Target, a bacterial DUF721 domain-containing protein: MGIRFFKPEKGPEKIGDILSKLFVAKGWGRKQERLKLEKSWAEAAGEEYAEHTRVLVLKKGVLEVSVDSSALLQELTQYQKRPILTRLRKLLPASVLTDLRFKYGKAK

Starting binder, a nanobody: EVQLVESGGGLVQAGGSLGLSCSASGLTFSGTTTGWYRQAPGKQREFVARIFRVGHTEYADTVKGRFTISRDNAKNTVYLQMNSLKPEDTAVYYCSSRDTDMNVYWGQGTLVTVSS

Predicted complex (target, then binder):
Amino acid sequence: MGIRFFKPEKGPEKIGDILSKLFVAKGWGRKQERLKLEKSWAEAAGEEYAEHTRVLVLKKGVLEVSVDSSALLQELTQYQKRPILTRLRKLLPASVLTDLRFKYGKAK
Amino acid sequence: EVQLVESGGGLVQAGGSLGLSCSASGLTFSGTTTGWYRQAPGKQREFVARIFRVGHTEYADTVKGRFTISRDNAKNTVYLQMNSLKPEDTAVYYCSSRDTDMNVYWGQGTLVTVSS
Repeated sequence: MGIRFFKPEKGPEKIGDILSKLFVAKGWGRKQERLKLEKSWAEAAGEEYAEHTRVLVLKKGVLEVSVDSSALLQELTQYQKRPILTRLRKLLPASVLTDLRFKYGKAK
Repeated sequence: EVQLVESGGGLVQAGGSLGLSCSASGLTFSGTTTGWYRQAPGKQREFVARIFRVGHTEYADTVKGRFTISRDNAKNTVYLQMNSLKPEDTAVYYCSSRDTDMNVYWGQGTLVTVSS
């Protein structure tokens, strides 16, 4: 009987239930904001690029987008970034977009 | 003023080949994404082929392997080589180009008829 463990006492988990409900509500809000972001991306990029891209994440004003073709990744980075960012800032003014970052990856 | 003019349309037997050309004035194809679209009578206009500014190409599944889009920047011309033609390829073919400001330009079209 020489082993003692530090076991934190389990309190009532009413806090866990509240946090779960908050996470579900935040999940719905984030889903709606993601849908708006995806629609705004498609509108700003145009159909020919939207078919080959997927919005990944928006963090600290930088929108990250995956591109399923290395040739289109190069074209987006080199020629389309600034015009698309200009249109996105008009569509999503509250997001305070500062940059686009493109990565090679799945479009779906 | 931007003008796109298609040429090369005509009547061709099934299994045959035909080359279309699109010439431009007022814009430079090396700076745009350019494509071919087609519209059969009573149907919606559909995508056929596209060439991006960097030269990447893509095709509708119905024409892949049979059609080839290309661009000659010196002549400011985009081409569509159509091989192994089928009666289902019968349509008016349109050249269209989109610049980085999202302006879209269309030609007047050229008729391709493929007889069986």

The site is largely helical. The target offers acidic side chains (Glu48, Glu51, Glu75), surfaces for packing (Tyr49, Ala71, Leu72, Tyr79), and hydrogen-bond partners in His52 and Arg87. The starting nanobody meets them mainly through its CDR2 and CDR3 loops. Numbering runs sequentially along each chain and follows no antibody scheme.

All structures and effects on binding described here are computed, and none has been measured in a laboratory. Each candidate is made from the working design, the best so far, and is compared with it.

## Candidate 1: F52N

In CDR2, the binder's Phe52 rests against target residues Glu48, Tyr49, Leu72 and Glu75. What happens when F52N exchanges its ring for a small amide?

The replacement is predicted to destabilize the complex and is dropped. No reliable binding geometry emerges, but a short polar side chain probably covers Tyr49 and Leu72 poorly.

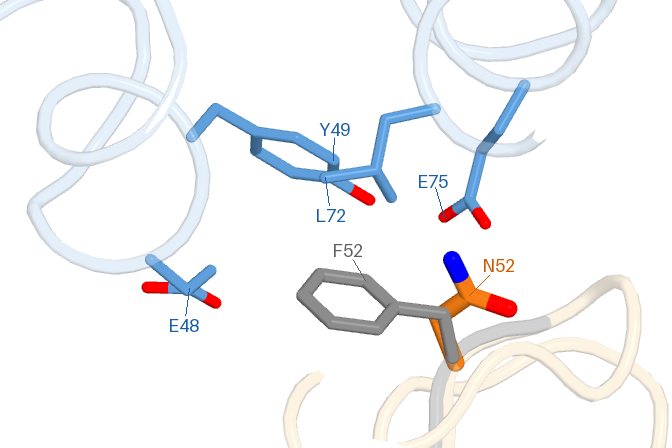
F52N overlaid on the earlier pose, with the old side chain gray, the new one orange, and target residues Glu48, Tyr49, Leu72 and Glu75 blue. Only one of the repeated predictions is pictured each time, with dashes for its possible hydrogen bonds; a bond that most other predictions lack is treated as absent in the text.

## Candidate 2: F52L/R53D

Next to Phe52, the binder's Arg53 lies against target Tyr79 and makes a backbone hydrogen bond to Glu75. How does F52L/R53D fare?

This pair is predicted to diminish binding sharply, and its placement is uncertain. Leucine lacks the flat ring, and aspartate may be repelled by Glu75, though their effects cannot be separated.

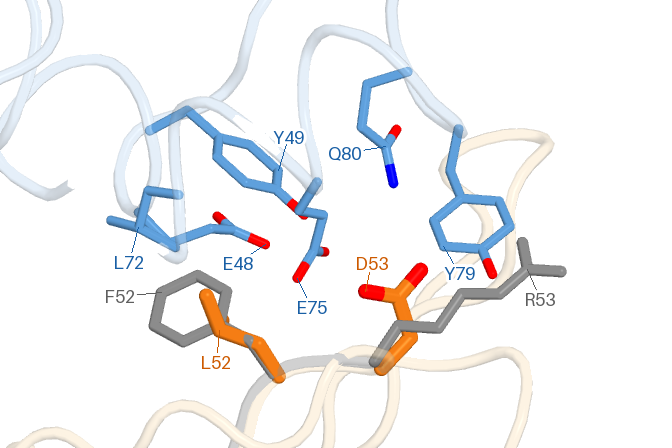
F52L/R53D overlaid on the earlier pose, near target Tyr49, Leu72, Glu75 and Tyr79.

## Candidate 3: R50K/R53Y

The CDR2 arginines at 50 and 53 touch target Glu48 and Tyr79, respectively. What does R50K/R53Y do?

Together the replacements are predicted to destabilize the complex. Lys50 forms a salt bridge with target Glu51, while Tyr53 keeps the backbone bond and lies against Glu75 and Tyr79. However, the binder's Val54 loses its own backbone bond to Glu75, and this, with the lost Glu48 contact, may outweigh the gains.

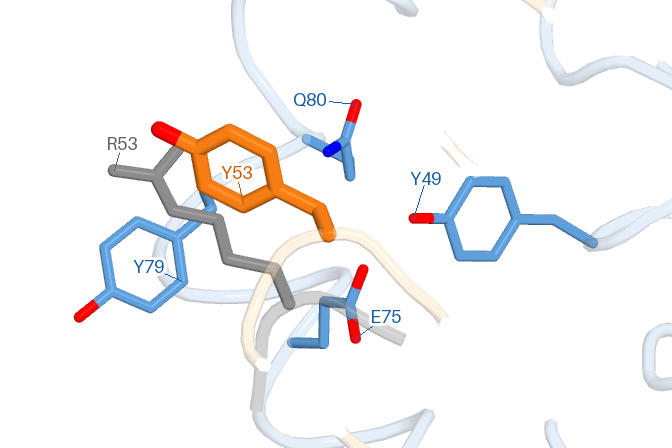
R53Y beside target Tyr49, Glu75, Tyr79 and Gln80.

## Candidate 4: D101N

Asp101, in the binder's CDR3, only grazes target Arg87. Does removing its charge with D101N matter?

Predicted binding is essentially unchanged, so aspartate stays. Asparagine is just as peripheral, which suggests that the charge contributes little here.

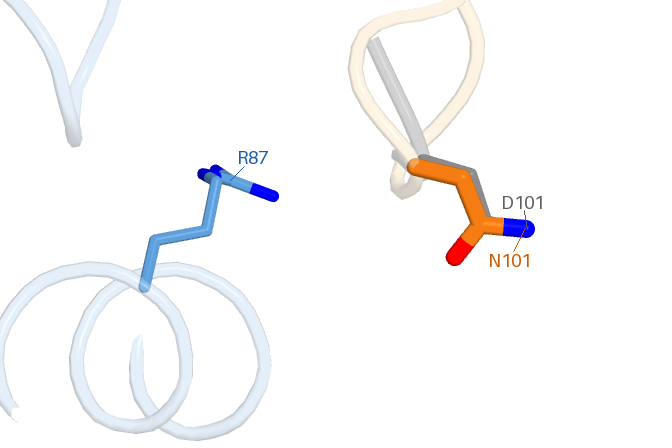
D101N with target Arg87.

## Candidate 5: R98N

Also in CDR3, Arg98 lies along target Glu48 and forms a salt bridge with it. What follows from R98N?

Asparagine is predicted to diminish binding, and the new contacts cannot be assigned with confidence. A short, neutral side chain presumably supplies neither the reach nor the charge that suits Glu48.

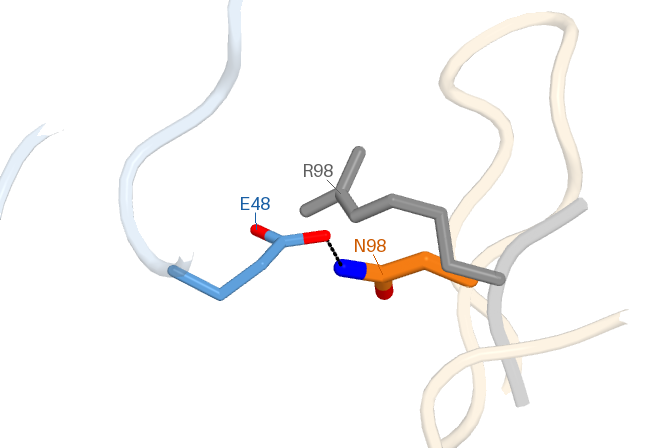
R98N with target Glu48.

## Candidate 6: F52I

F52I puts a branched hydrocarbon where the binder's ring meets target Tyr49, Leu72 and the neighboring glutamates. How does the complex respond?

It is predicted to be greatly destabilized, with no dependable pose. Hydrophobicity alone seems insufficient at this position, where the breadth and flatness of phenylalanine probably matter.

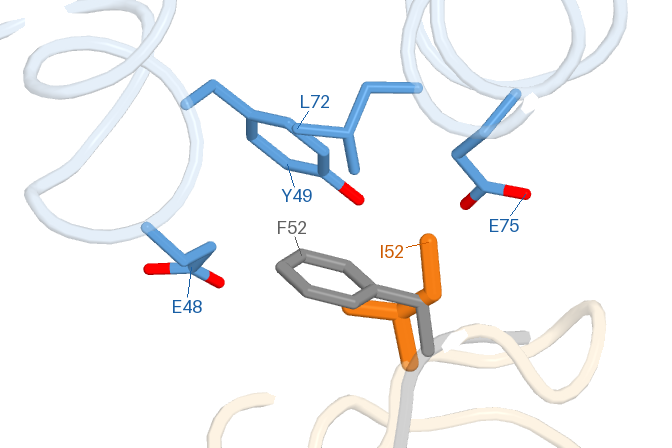
F52I among target Glu48, Tyr49, Leu72 and Glu75.

## Candidate 7: D101F

What if D101F places a large aromatic group where the binder's Asp101 skims target Arg87?

The replacement is predicted to leave binding about level and is not kept. The ring hardly engages Arg87 either, so position 101 appears to tolerate very different side chains without profiting from them.

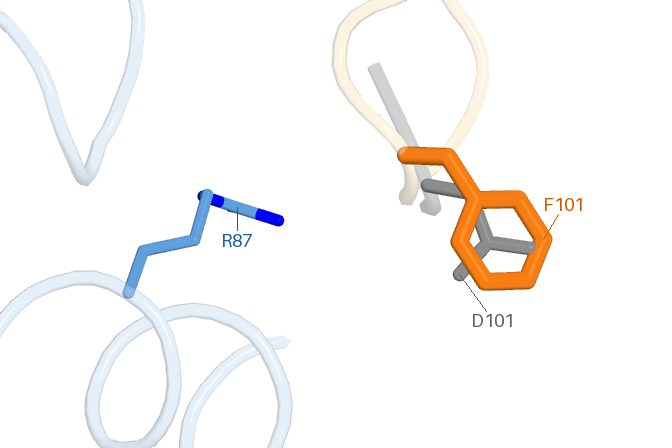
D101F with target Arg87.

## Candidate 8: R53F/V54H/E58Q

The binder's Arg53 and Val54 contact target Tyr79 and make backbone bonds to Glu75. Its Glu58 hydrogen-bonds to target His52, close to the negative Glu51. What is the net effect of R53F/V54H/E58Q?

Predicted stability is about the same, and the working design stands. Phe53 and His54 still meet Tyr79 but lose the Glu75 bonds, while Gln58 keeps the His52 bond, adds packing there and removes the repulsion. Gains and losses may cancel.

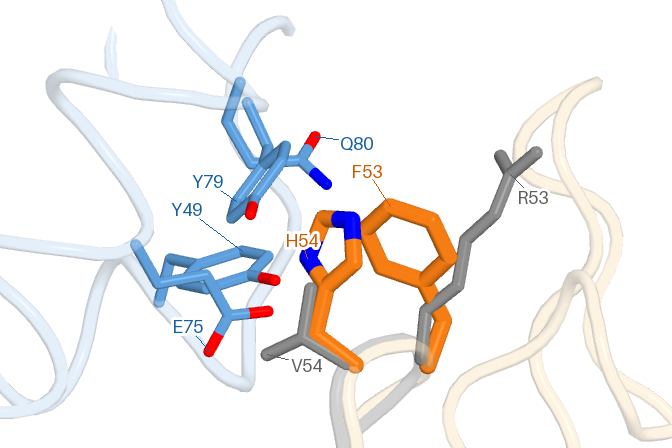
R53F/V54H near target Glu75 and Tyr79, with the old binder overlaid on the new pose.

## Candidate 9: R53T/V54A/R98I

R53T/V54A/R98I shortens the binder side chains facing target Glu75 and Tyr79 and replaces the arginine paired with Glu48. Where does that leave binding?

The combination is predicted to diminish it severely. No trustworthy pose is available to assign blame, although reduced packing and the missing positive charge at 98 are both plausible causes.

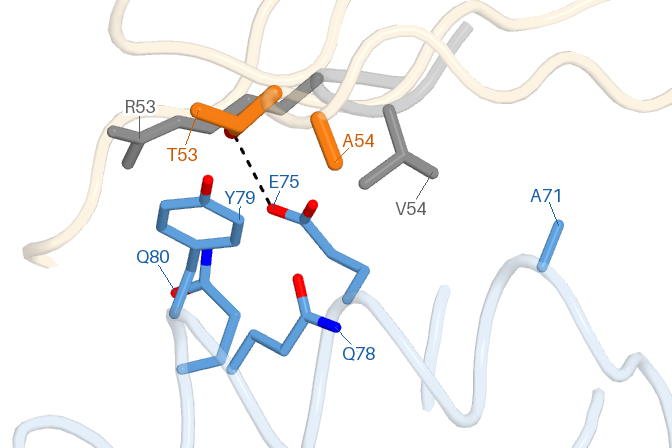
R53T/V54A near target Ala71, Glu75 and Tyr79.

## Candidate 10: T33V/R98Y/D101E

Thr33, in the binder's CDR1, lightly brushes target Glu48, Tyr49 and Glu75. What happens when T33V/R98Y/D101E changes it along with the Glu48 salt-bridge partner and the aspartate near Arg87?

A large destabilization is predicted, and the binding geometry is unresolved. Losing Arg98 is a reasonable suspect given R98N, but the other replacements may contribute.

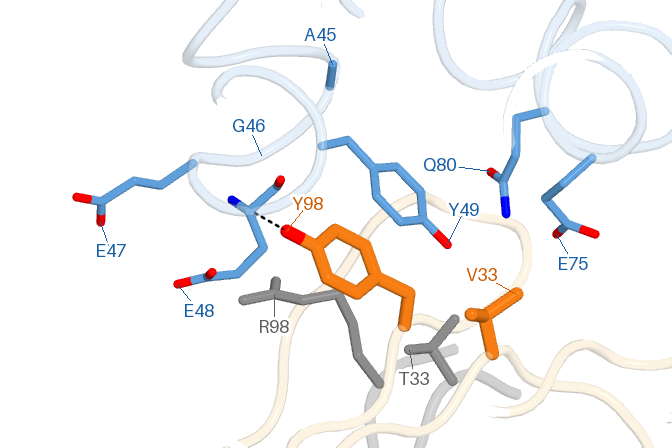
T33V/R98Y near target Glu47, Glu48, Tyr49 and Glu75.

## Candidate 11: H56Y

The binder's His56, in CDR2, sits against target Ala71 and Leu72. How does the larger ring of H56Y compare?

Tyrosine is predicted to boost binding, and this becomes the working design. Tyr56 keeps Leu72 and trades Ala71 for target His52 and Ser69. Its wider reach apparently more than compensates for the loss of the backbone bond between binder Arg53 and target Glu75.

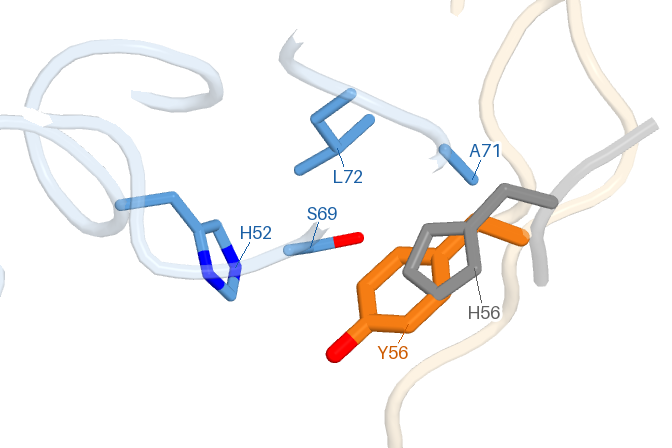
H56Y among target His52, Ser69, Ala71 and Leu72.

## Candidate 12: F52T

With Tyr56 in place, the binder's Phe52 contacts target Glu48, Tyr49 and Leu72. What does F52T do in this setting?

It is predicted to destabilize the complex markedly, leaving the pose in doubt. Like the other replacements here, threonine probably cannot fill the space that the ring occupies.

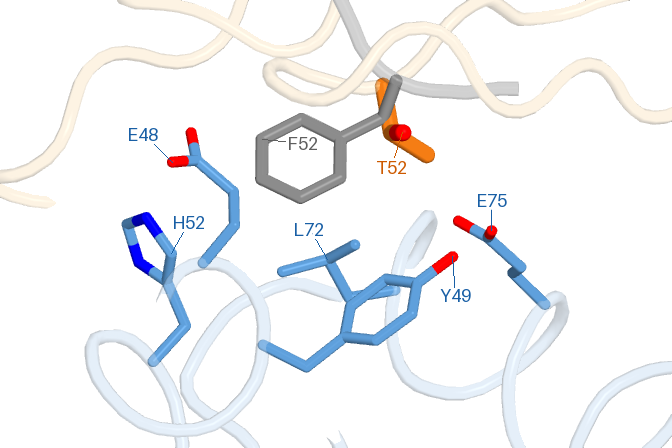
F52T among target Glu48, Tyr49, His52 and Leu72.

## Candidate 13: E58D

The binder's Glu58 now both touches and hydrogen-bonds to target His52, still near Glu51. Does shortening it by one carbon with E58D make a difference?

The shorter acid is predicted to stabilize the complex and is carried forward. Asp58 has the same partners, including the like-charged Glu51. Elsewhere, binder Phe52 gains contact with target His52, while Val54 loses its backbone bond to Glu75. A closer fit around His52 may explain the benefit.

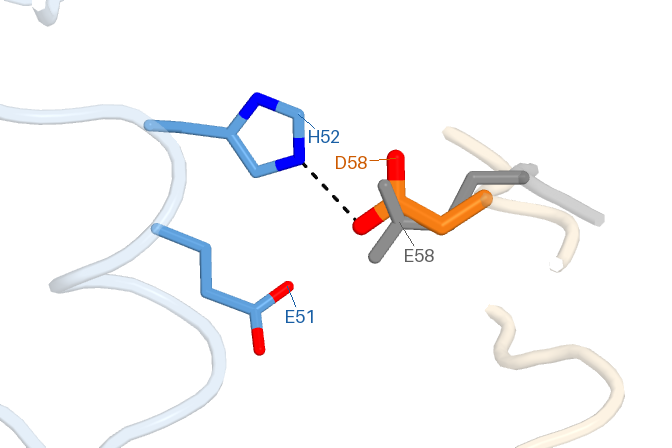
E58D with target Glu51 and His52.

## Candidate 14: T33S

In the working design, Thr33 rests against target Glu48. What comes of removing its methyl group with T33S?

Serine is predicted to diminish binding and is set aside. It still touches Glu48, but a salt bridge that binder Arg53 now makes with target Glu75 disappears. The methyl group may help support the neighboring loop.

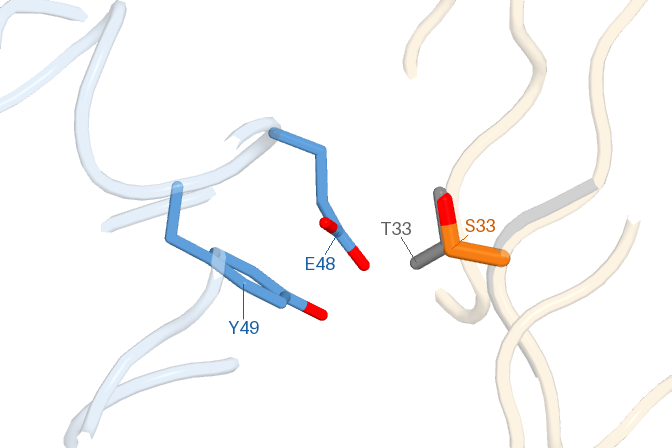
T33S with target Glu48 and Tyr49.

## Candidate 15: R53P/V104D

The binder's Arg53 pairs with target Glu75 and leans on Tyr79, whereas Val104 in CDR3 has no lasting target contact. How does R53P/V104D turn out?

The pair is predicted to boost binding, and both replacements join the working design. Pro53 lies against Glu75, and Asp104 still lacks a steady partner. Binder Val54 regains its backbone bond to Glu75, Arg98 gains a salt bridge to target Glu47, and Met102 reaches target Gly46. Packing is lost from Thr33 and Arg98 to Glu48, and from Phe52 to target His52. The loops seem to settle differently, though neither replacement can be credited alone.

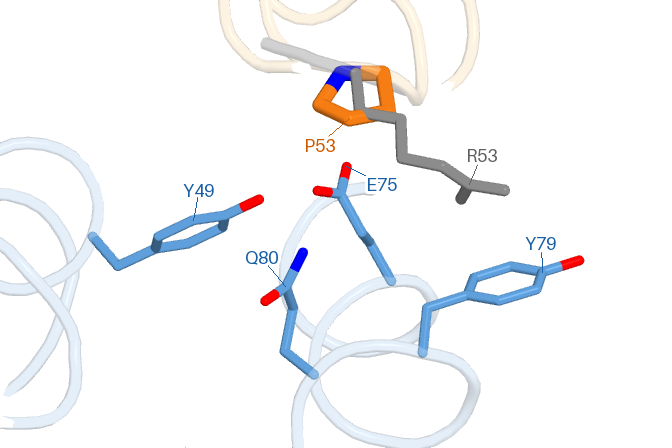
R53P beside target Tyr49, Glu75, Tyr79 and Gln80.

## Candidate 16: D58E

The binder's Asp58 remains bonded to target His52 and near Glu51. What happens if D58E restores the longer acid now?

The reversal is predicted to destabilize the complex, so aspartate stays. The contacts are alike and do not explain the difference, but the preference agrees with candidate 13.

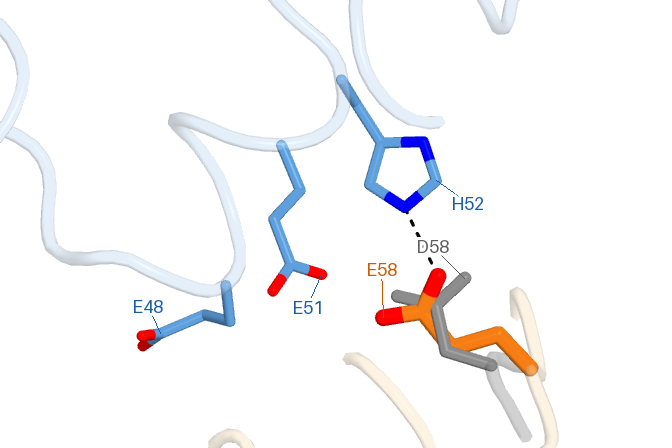
D58E with target Glu48, Glu51 and His52.

## Candidate 17: R50H/P53R

The binder's Arg50 now touches target Glu48 and forms a salt bridge with Glu51, while Pro53 meets Glu75. What does R50H/P53R bring?

Binding is predicted to diminish steeply. His50 retains the Glu48 contact but loses the salt bridge, and Arg53 touches Glu75 and Tyr79 without recovering its earlier charge pairing. A shorter, mostly neutral histidine may serve this acidic patch poorly, although its effect is not isolated.

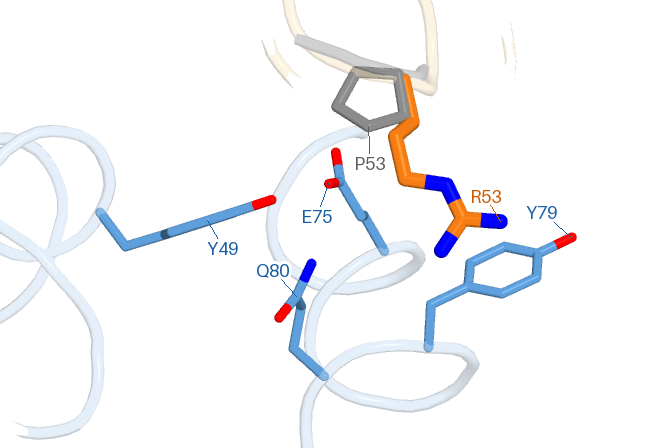
P53R beside target Tyr49, Glu75, Tyr79 and Gln80.

## Candidate 18: G31M/T33I/P53I

In CDR1, Gly31 makes no consistent contact and Thr33 only skirts target Glu48 and Tyr49. In CDR2, Pro53 rests on Glu75. How do the larger nonpolar side chains of G31M/T33I/P53I fare?

They are predicted to stabilize the complex, and all are kept. Met31 reaches target Tyr79, Ile33 fits against Glu48 and Tyr49, and Ile53 contacts Glu75 and Tyr79 with a backbone bond to Glu75. Binder Phe52, Arg98 and Thr100 also gain contact with target Glu75, Glu48 and Gln80, respectively. The shared benefit probably comes from covering the tyrosine rings and the hydrocarbon stems of the glutamates.

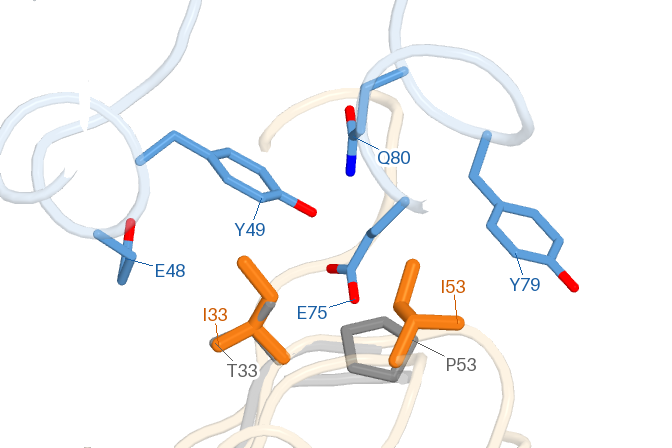
T33I/P53I among target Glu48, Tyr49, Glu75 and Tyr79.

## Candidate 19: I33Y

The binder's Ile33 sits against target Glu48 and Tyr49. What results when I33Y introduces a ring and a hydroxyl group?

Tyrosine is predicted to diminish binding, so isoleucine remains. Tyr33 keeps both contacts and hydrogen-bonds to Glu48, and binder Tyr56 picks up target Ala71. However, binder Arg98 loses its salt bridge to Glu47 and its packing against Glu48, suggesting that the bulky ring displaces a valuable neighbor.

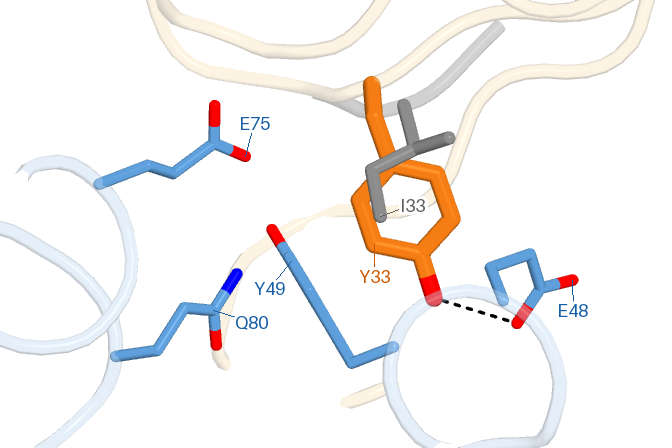
I33Y among target Glu48, Tyr49, Glu75 and Gln80.

## The resulting design

Candidate 18 is the best overall, with far better predicted binding than the start. It carries G31M/T33I/R53I/H56Y/E58D/V104D, and its interface is modelled with confidence.

Its sequence: EVQLVESGGGLVQAGGSLGLSCSASGLTFSMTITGWYRQAPGKQREFVARIFIVGYTDYADTVKGRFTISRDNAKNTVYLQMNSLKPEDTAVYYCSSRDTDMNDYWGQGTLVTVSS

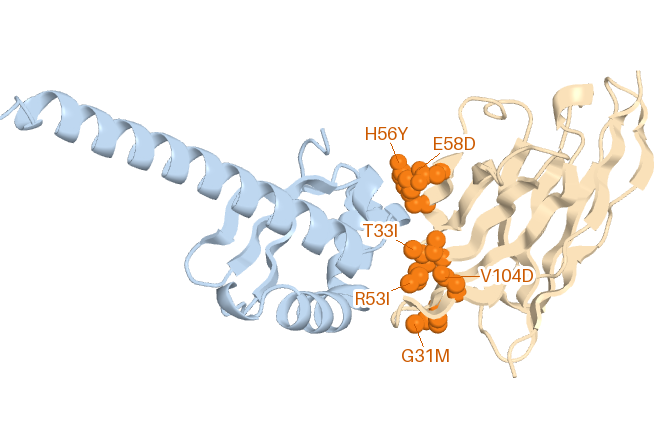
The whole final complex, with the target pale blue, the binder pale orange, and side chains that differ from the start as orange spheres.

## What this target wants

The predictions favor an aromatic center in CDR2, with Phe52 against target Glu48, Tyr49, Leu72 and Glu75, and Tyr56 spanning His52, Ser69 and Leu72. Around it they favor nonpolar Met31, Ile33 and Ile53, supported as a group, covering target Tyr49 and Tyr79, along with backbone bonds from positions 53 and 54 to Glu75.

Long, positive side chains appear to suit the acidic patch, where binder Arg50 pairs with Glu51 and Arg98 with Glu47 and Glu48. At 58, aspartate is preferred to glutamate beside target His52. Binder Thr100 and Met102 hold the edge at target Arg87, while position 101 seems permissive.

The predictions argue against replacing Phe52 with a smaller, nonaromatic residue or giving up Arg98, and, less directly, against changing Arg50. At position 33 they favor a medium-sized, branched side chain, avoiding both the small serine and the bulky tyrosine.